Mutations in a minibinder against a Prevotellaceae DUF5675 domain-containing protein

Target sequence: MEIIIIRYCYSRWGVMGALYIDGLCICHTCEHPDRHLSVGKYDVNLMGEKLFINSLIKCGKKAKYPAIRAGNGPFHSTDGSIIVGKYRASGLVINSEQTYNVLLKRADRCNKSDKSITLTIKDRKKNVYEIL

Starting binder sequence: MSEKELAKEIAKAIYNNFVAQLKEMPVNEKMKKLTIEFMSQFLSEEKLKEFEKNIDSYFKDPQKFKKFLEKLVQ

The two are predicted to dock like this:
């Protein structure tokens, strides 16, 4: 299963993106304005009910693995985690738990079939701030 | 979802983000300005002025902010 996030808005309220699986937009994403992952490709590991991204992020004195998870805004993602949900405003998503549960079910099926989960983070465009 | 239920969901999300912000960042003038600009996405000019007037009390006691939001969606 390949997860693609296309970031479309950078602002002081966070980094907004769209999350795709198999070319279909599943949800929106929100990330911390300063503490977010670089664009690139990552392995994703389902461990319990958590989708860990295989990239170590320095959070104070400890390195941590960020996650794809539920929340409402950028301050739930200070460890480089990616918040999923329905777009409401720059820096705010709703229906996050429901959205995360959809992703978790897809990831669980993939994991039980011994198939890998990957994440690709891309920038759509450089200079345009949009509210979708 | 009804308009009222959607407004309540948005208010809940705003409150949760406010609480998360307080846990992660120190309160200073830069944070206050950022928070006011964030709230301008949701509030009328009149309600934004009320928020600005009371923002220090909301940082000290988030329950006061929760009540402010509840009145808006009532």
């Amino acid at each position: 299963m390949e997860i693609i996030i296309i970031r479309y808005c950078y602002s002081r309220w966070g980094v907004m993106g769209a999350l795709y699986i198999d070319g279909l937009c599943i949800c929106h994403t929100c990330e911390h304005p300063d503490r977010h992952l670089s664009v690139g490709k990552y392995d994703v590991n389902l461990m319990g009910e958590k989708l860990f991204i295989n990239s170590l992020i320095k959070c104070g004195k400890k390195a941590k693995y960020p996650a794809i998870r539920a929340g409402n805004g950028p301050f739930h993602s200070t460890d480089g985690s990616i918040i999923v949900g329905k777009y409401r405003a720059s820096g705010l998503v709703i229906n996050s738990e429901q959205t995360y549960n959809v992703l978790l079910k897809r990831a669980d099926r993939c994991n039980k079939s011994d198939k890998s989960i990957t994440l690709t983070i891309k920038d759509r465009k450089k200079n345009v701030y949009e509210i979708l | 979802m009804s308009e009222k239920e959607l407004a309540k969901e948005i208010a809940k999300a705003i409150y949760n983000n406010f609480v998360a912000q307080l846990k992660e960042m120190p309160v200073n003038e830069k944070m206050k300005k950022l928070t006011i600009e964030f709230m301008s996405q949701f509030l009328s000019e009149e309600k934004l002025k009320e928020f600005e007037k009371n923002i220090d009390s909301y940082f000290k006691d988030p329950q006061k902010f929760k009540k402010f939001l509840e009145k808006l969606v009532q």

The site on the DUF5675 protein includes Arg12 and Trp13, the segment from Asn72 to Thr78, and the strands and loops from Arg88 to Asn95. The 74-residue binder faces it with its first two helices. All structures and binding changes are computed, and none is confirmed by measurement. Mutations are always in the binder and are made on the parent sequence, the best design so far.

The first design changes Ala13 to Leu and Ala20 to Asn in helix 1. Ala13 lies against target Asn72 and Leu92, and Ala20 against target Phe75 and His76. Compared with the parent sequence, it shows a large loss of predicted affinity. No reliable pose emerges, possibly because larger side chains crowd the interface.

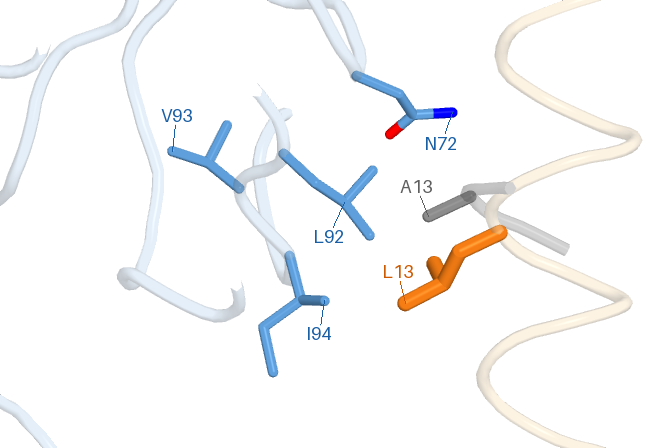
Ala13 to Leu, with the old side chain gray, the new one orange, and target Asn72, Leu92 and Ile94 blue. Dashes in these pictures mark polar contacts in a single prediction; only those that persist from model to model count as bonds in the text.

Glu9 to Asn, Ala13 to His and Ile14 to Ala alter helix 1 residues that together cover target Ile94, Asn72 and Leu92. The set is predicted to be highly unfavorable for binding. The binder's placement becomes uncertain, perhaps through added bulk at 13 or lost hydrophobic surface at 14.

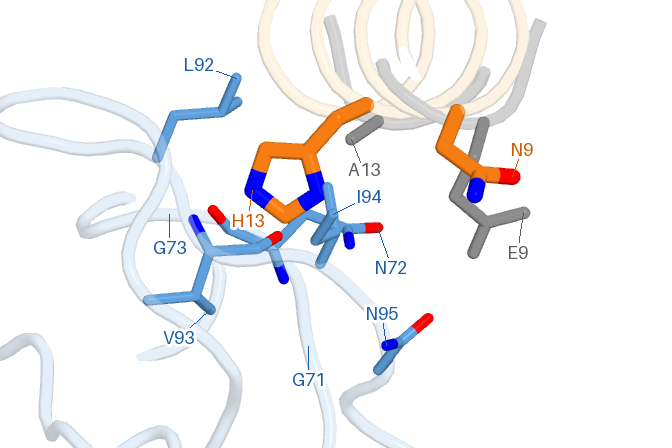
Ala13 to His and Glu9 to Asn, overlaid on the earlier pose, with target Asn72, Leu92 and Ile94.

The next design combines Asn16 to Gly, Asn17 to Ser and Phe38 to Leu. Asn16 hydrogen-bonds to target Asn72, Asn17 grazes the site, and Phe38 in helix 2 meets target Trp13, Gly91 and Leu92. This variant is predicted to bind far less tightly, with no dependable pose. Glycine may loosen helix 1, and leucine may underfill the space left by the ring.

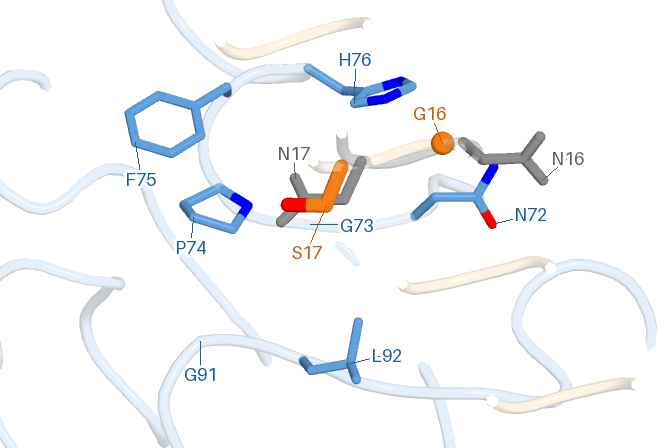
Asn17 to Ser and Asn16 to Gly beside target Asn72, Phe75 and Leu92.

Ile10 to Trp, Glu24 to Lys and Glu37 to Ile replace, respectively, a contact with target Arg88, a hydrogen bond to target Thr78 and a salt bridge with target Arg12. The binder ends up with much worse predicted binding. Its contacts are unresolved, but losing both acidic groups and enlarging position 10 are plausible costs.

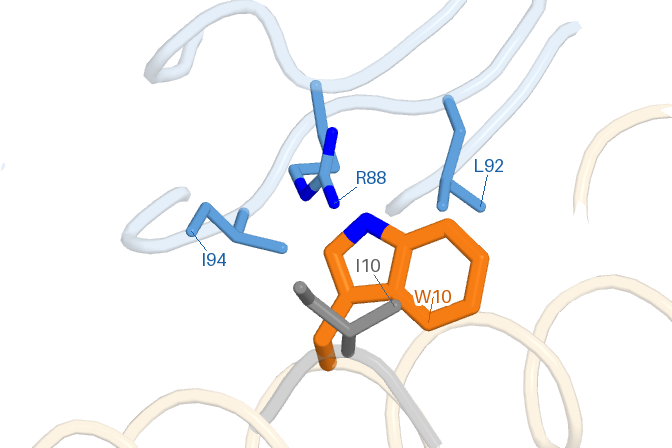
Ile10 to Trp, overlaid on the earlier pose, with target Arg88, Leu92 and Ile94.

Glu37 to Arg alone changes the helix 2 residue that pairs with target Arg12 and rests on target Trp13. The design loses predicted affinity and cannot be placed reliably. The likely cause is that an attractive charge pair becomes a repulsive one.

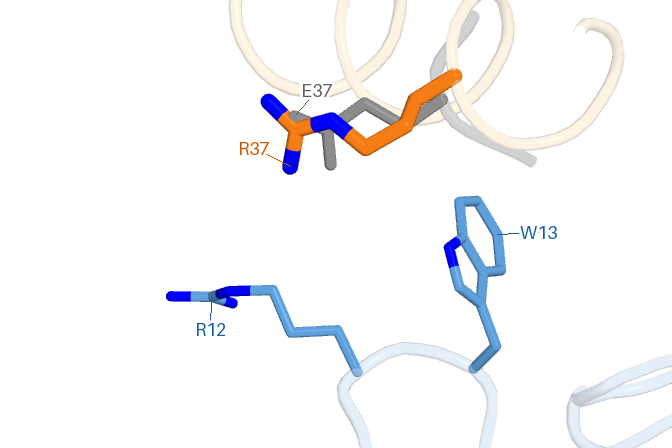
Glu37 to Arg beside target Arg12 and Trp13.

Glu9 to Trp and Gln21 to Ile affect contacts with target Ile94 and Phe75, respectively. The pair is computed to be very unfavorable for binding. Without a trustworthy pose, the contacts offer no explanation.

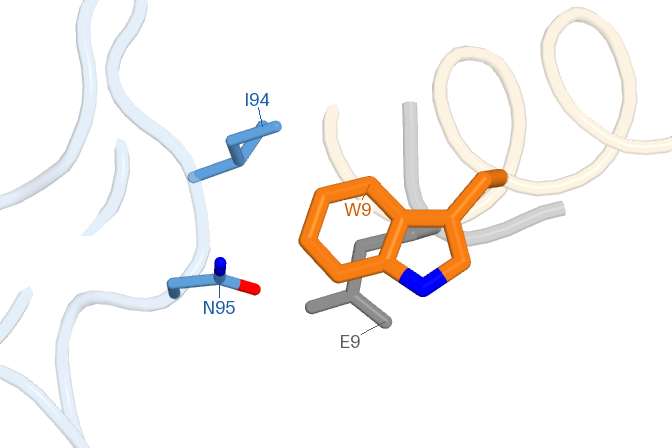
Glu9 to Trp beside target Ile94 and Asn95.

Ile10 to Val shortens the side chain against target Arg88, while Leu34 to Tyr changes a helix 2 residue lying on target Arg12 and Trp13. This variant is predicted to bind far more tightly and becomes the parent sequence. Val10 keeps its contact, although Glu9 leaves target Ile94. Tyr34 hydrogen-bonds to the target Arg12 backbone and packs against target Trp13 and Phe75, the latter now also reached by Glu24. A hydroxyl-bearing ring probably suits this aromatic patch, but neither mutation is tested alone.

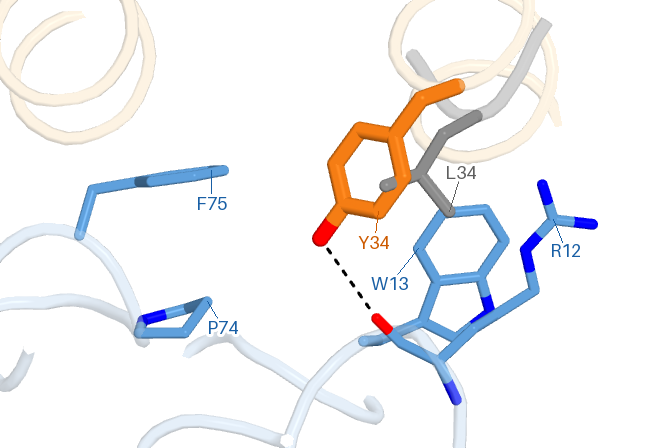
Leu34 to Tyr beside target Arg12, Trp13 and Phe75.

Asn17 to Trp replaces a helix 1 residue that only brushes target Gly73 through His76, Gly91 and Leu92. The binder ends up binding better in the prediction, and Trp17 is carried forward. Its indole packs against target Phe75 and Leu92, while Ile14 loses its packing on the latter. The large ring likely fills hydrophobic space that asparagine leaves open.

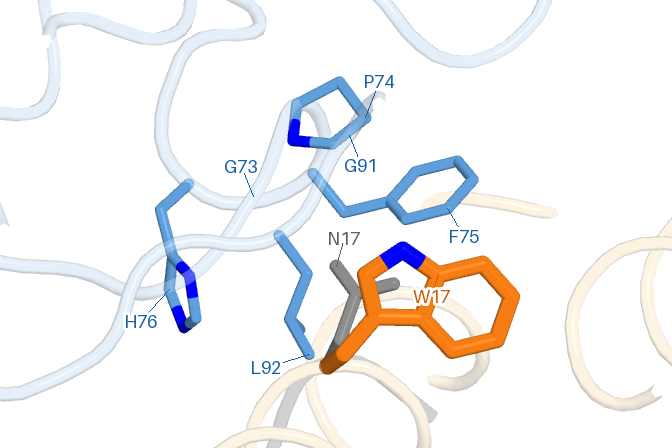
Asn17 to Trp beside target Phe75, His76 and Leu92.

Trp17 to Ile and Tyr34 to Met exchange the two new rings, both touching target Phase75, for nonaromatic side chains. Relative to the parent sequence, predicted affinity falls sharply. Ile17 contacts target Asn72, Gly73, Phe75 and Leu92, but Met34 keeps only Phe75. Losing tyrosine's hydrogen bond and its packing on target Trp13 may contribute.

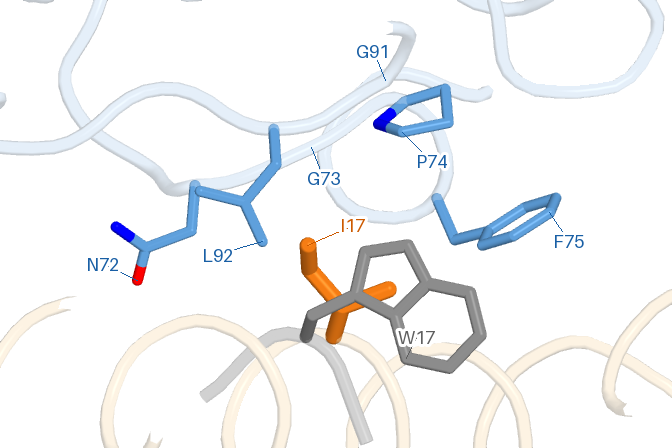
Trp17 to Ile beside target Asn72, Phe75 and Leu92.

Glu37 to Phe and Gln41 to Phe replace the partner of target Arg12 and a residue now skimming target Trp13, Ala89 and Ser90. Together they are strongly unfavorable for modelled binding. No clear pose results, and the missing negative charge at 37 is again a possible cause.

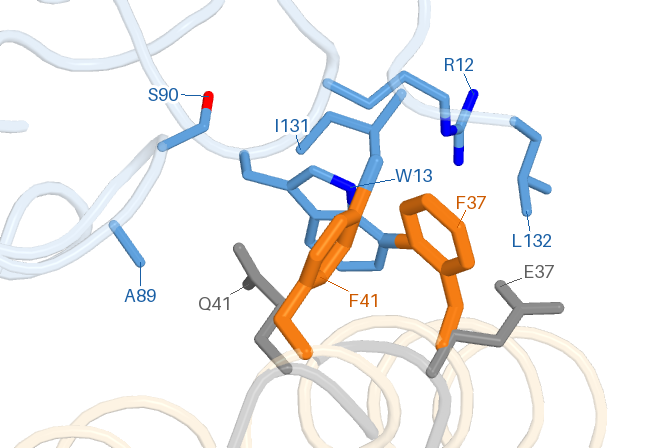
Gln41 to Phe and Glu37 to Phe beside target Arg12, Trp13 and Ser90.

Ala13 to His and Ala20 to Trp put rings where methyl groups meet target Asn72, Leu92, Phe75 and His76. The variant is expected to bind much less tightly than the parent sequence. Its position is ill defined, consistent with limited room at one or both alanines.

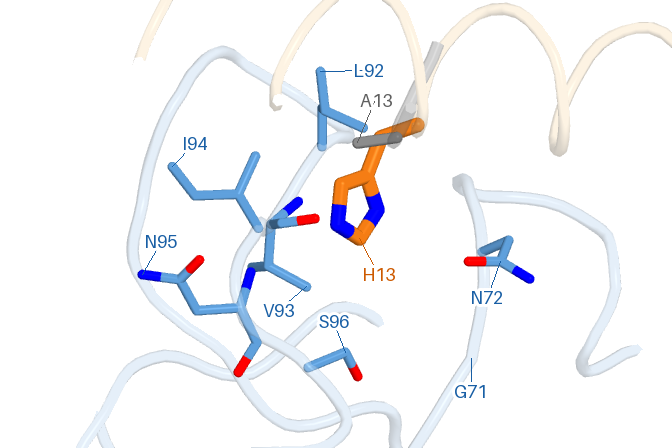
Ala13 to His beside target Asn72, Leu92 and Ile94.

In the design with Glu9 to Leu and Tyr34 to Leu, the old glutamate lightly touches target Ile94 and Asn95, and the old tyrosine engages target Arg12, Trp13 and Phe75. Predicted binding ends up far worse, with no reliable pose. The result fits a role for Tyr34, though Leu9 may share responsibility.

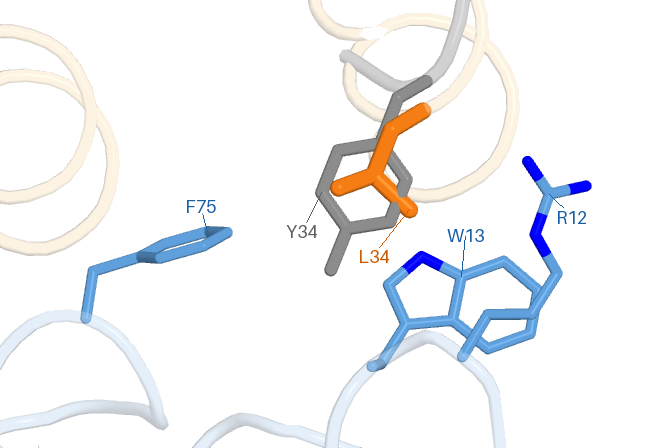
Tyr34 to Leu beside target Arg12, Trp13 and Phe75.

Gln21 to Met, Lys60 to Glu and Gln74 to Ala come together. Gln21 rests on target Phe75, whereas Lys60 in helix 3 and the terminal Gln74 make no lasting target contact. The design gains predicted affinity, and all three mutations enter the parent sequence. Met21 stays on Phe75, Gln41 regains the starting design's hydrogen bond to the target Ser90 backbone, and Glu60 and Ala74 remain off the interface. Flexible, nonpolar methionine may suit the ring better than an amide, but its effect is not isolated.

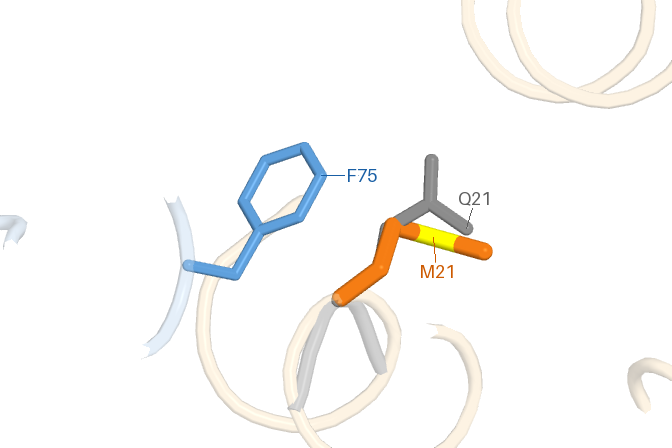
Gln21 to Met beside target Phe75.

Val10 to Ile and Trp17 to Asp alter the contact with target Arg88 and the ring spanning target Phe75 and Leu92. The pair is predicted to be very unfavorable for binding. Ile10 keeps its contact, but Asp17 hardly reaches the target and Tyr34 loses its hydrogen bond. A short, charged side chain is probably a poor match for this hydrophobic space.

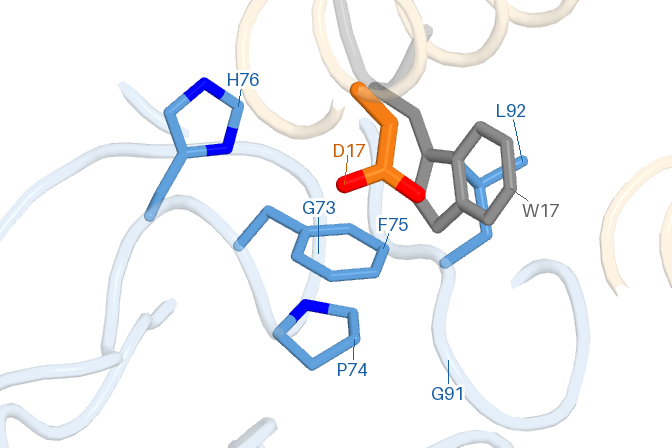
Trp17 to Asp beside target Phe75, His76 and Leu92.

Ala20 to Gly, Met21 to His and Glu37 to Asn change two residues on target Phe75 and the partner of target Arg12. This variant is computed to bind far less tightly. His21 still meets Phe75, Gly20 makes little contact, and Asn37 touches target Trp13 but forms no salt bridge. Gln41 also loses its hydrogen bond. Thinner packing and lost polar contacts may both matter.

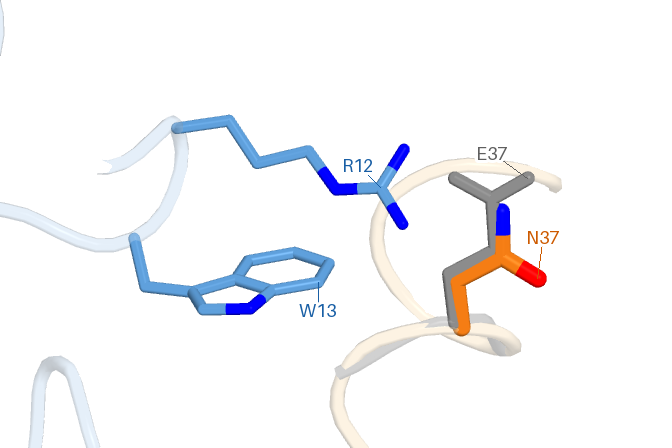
Glu37 to Asn beside target Arg12 and Trp13.

Trp17 to Val, Ala20 to Gln and Met21 to Trp replace three residues around target Phase75. The binder ends up with much weaker predicted binding. Gln20 and Trp21 both contact Phe75, and Gln20 hydrogen-bonds to its backbone, but Val17 packs only against target Asn72 and the Gln41 hydrogen bond disappears. The new contacts apparently cannot offset these losses.

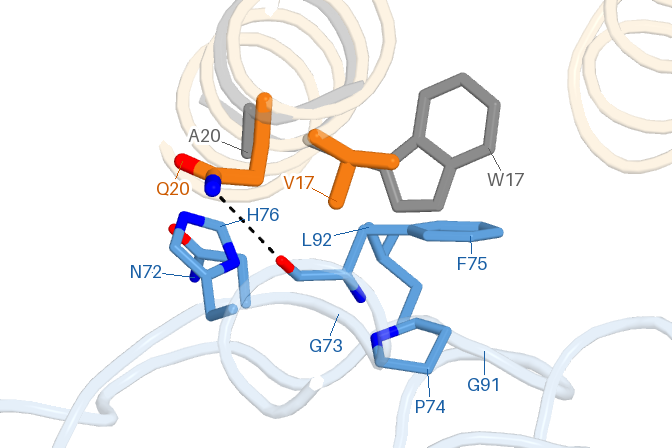
Trp17 to Val and Ala20 to Gln beside target Asn72, Phe75 and His76.

Ile14 to Leu, Glu24 to Asp and Phe42 to Trp involve both interface helices. Ile14 grazes target Leu92, Glu24 meets target Phe75 and Thr78, and Phe42 covers target Arg88, Ala89 and Leu92. The design shows a large loss of predicted affinity. Leu14 packs against Leu92, Trp42 keeps the same partners, and Asp24 gains a salt bridge with target Arg35. Hydrogen bonds to target Thr78 and Ser90 are lost, which may explain part of the decline.

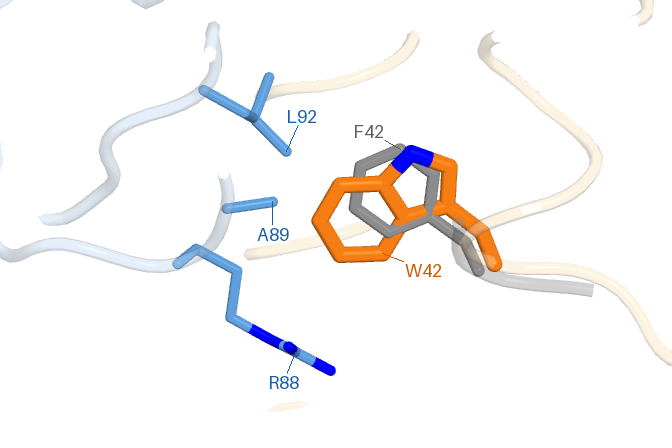
Phe42 to Trp beside target Arg88, Ala89 and Leu92.

The best design carries Ile10 to Val, Asn17 to Trp, Gln21 to Met, Leu34 to Tyr, Lys60 to Glu and Gln74 to Ala. It is predicted to bind far better than the starting binder, with a confidently modelled interface.

Final binder sequence: MSEKELAKEVAKAIYNWFVAMLKEMPVNEKMKKYTIEFMSQFLSEEKLKEFEKNIDSYFEDPQKFKKFLEKLVA

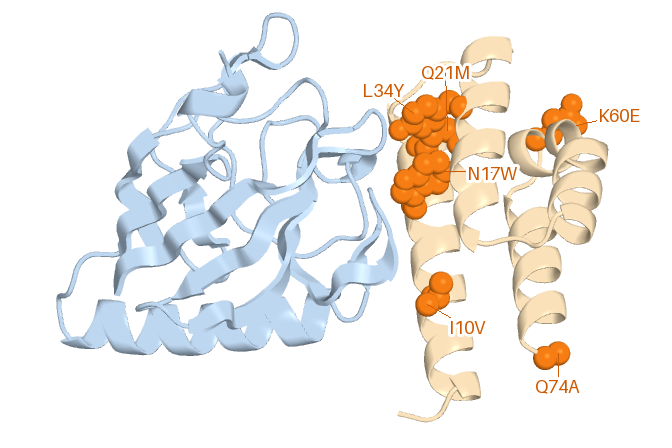
The final complex, with the target pale blue, the binder pale orange and side chains that differ from the start as orange spheres.

The predictions favor a binder that covers target Trp13, Phe75 and Leu92 with aromatic and nonpolar side chains: Trp17 and Met21 from helix 1, and Tyr34, Phe38 and Phe42 from helix 2. Around these, the favored design has compact Val10, Ala13 and Ala20, an acidic Glu37 facing target Arg12, and hydrogen bonds from Asn16, Glu24, Tyr34 and Gln41. Only Trp17 and Glu37 are supported by single mutations, so the other preferences are less certain. The predictions argue against removing or reversing the charge at 37, replacing the rings at 17 and 34 with smaller side chains, enlarging Ala13, and substituting Ala20 or Glu24.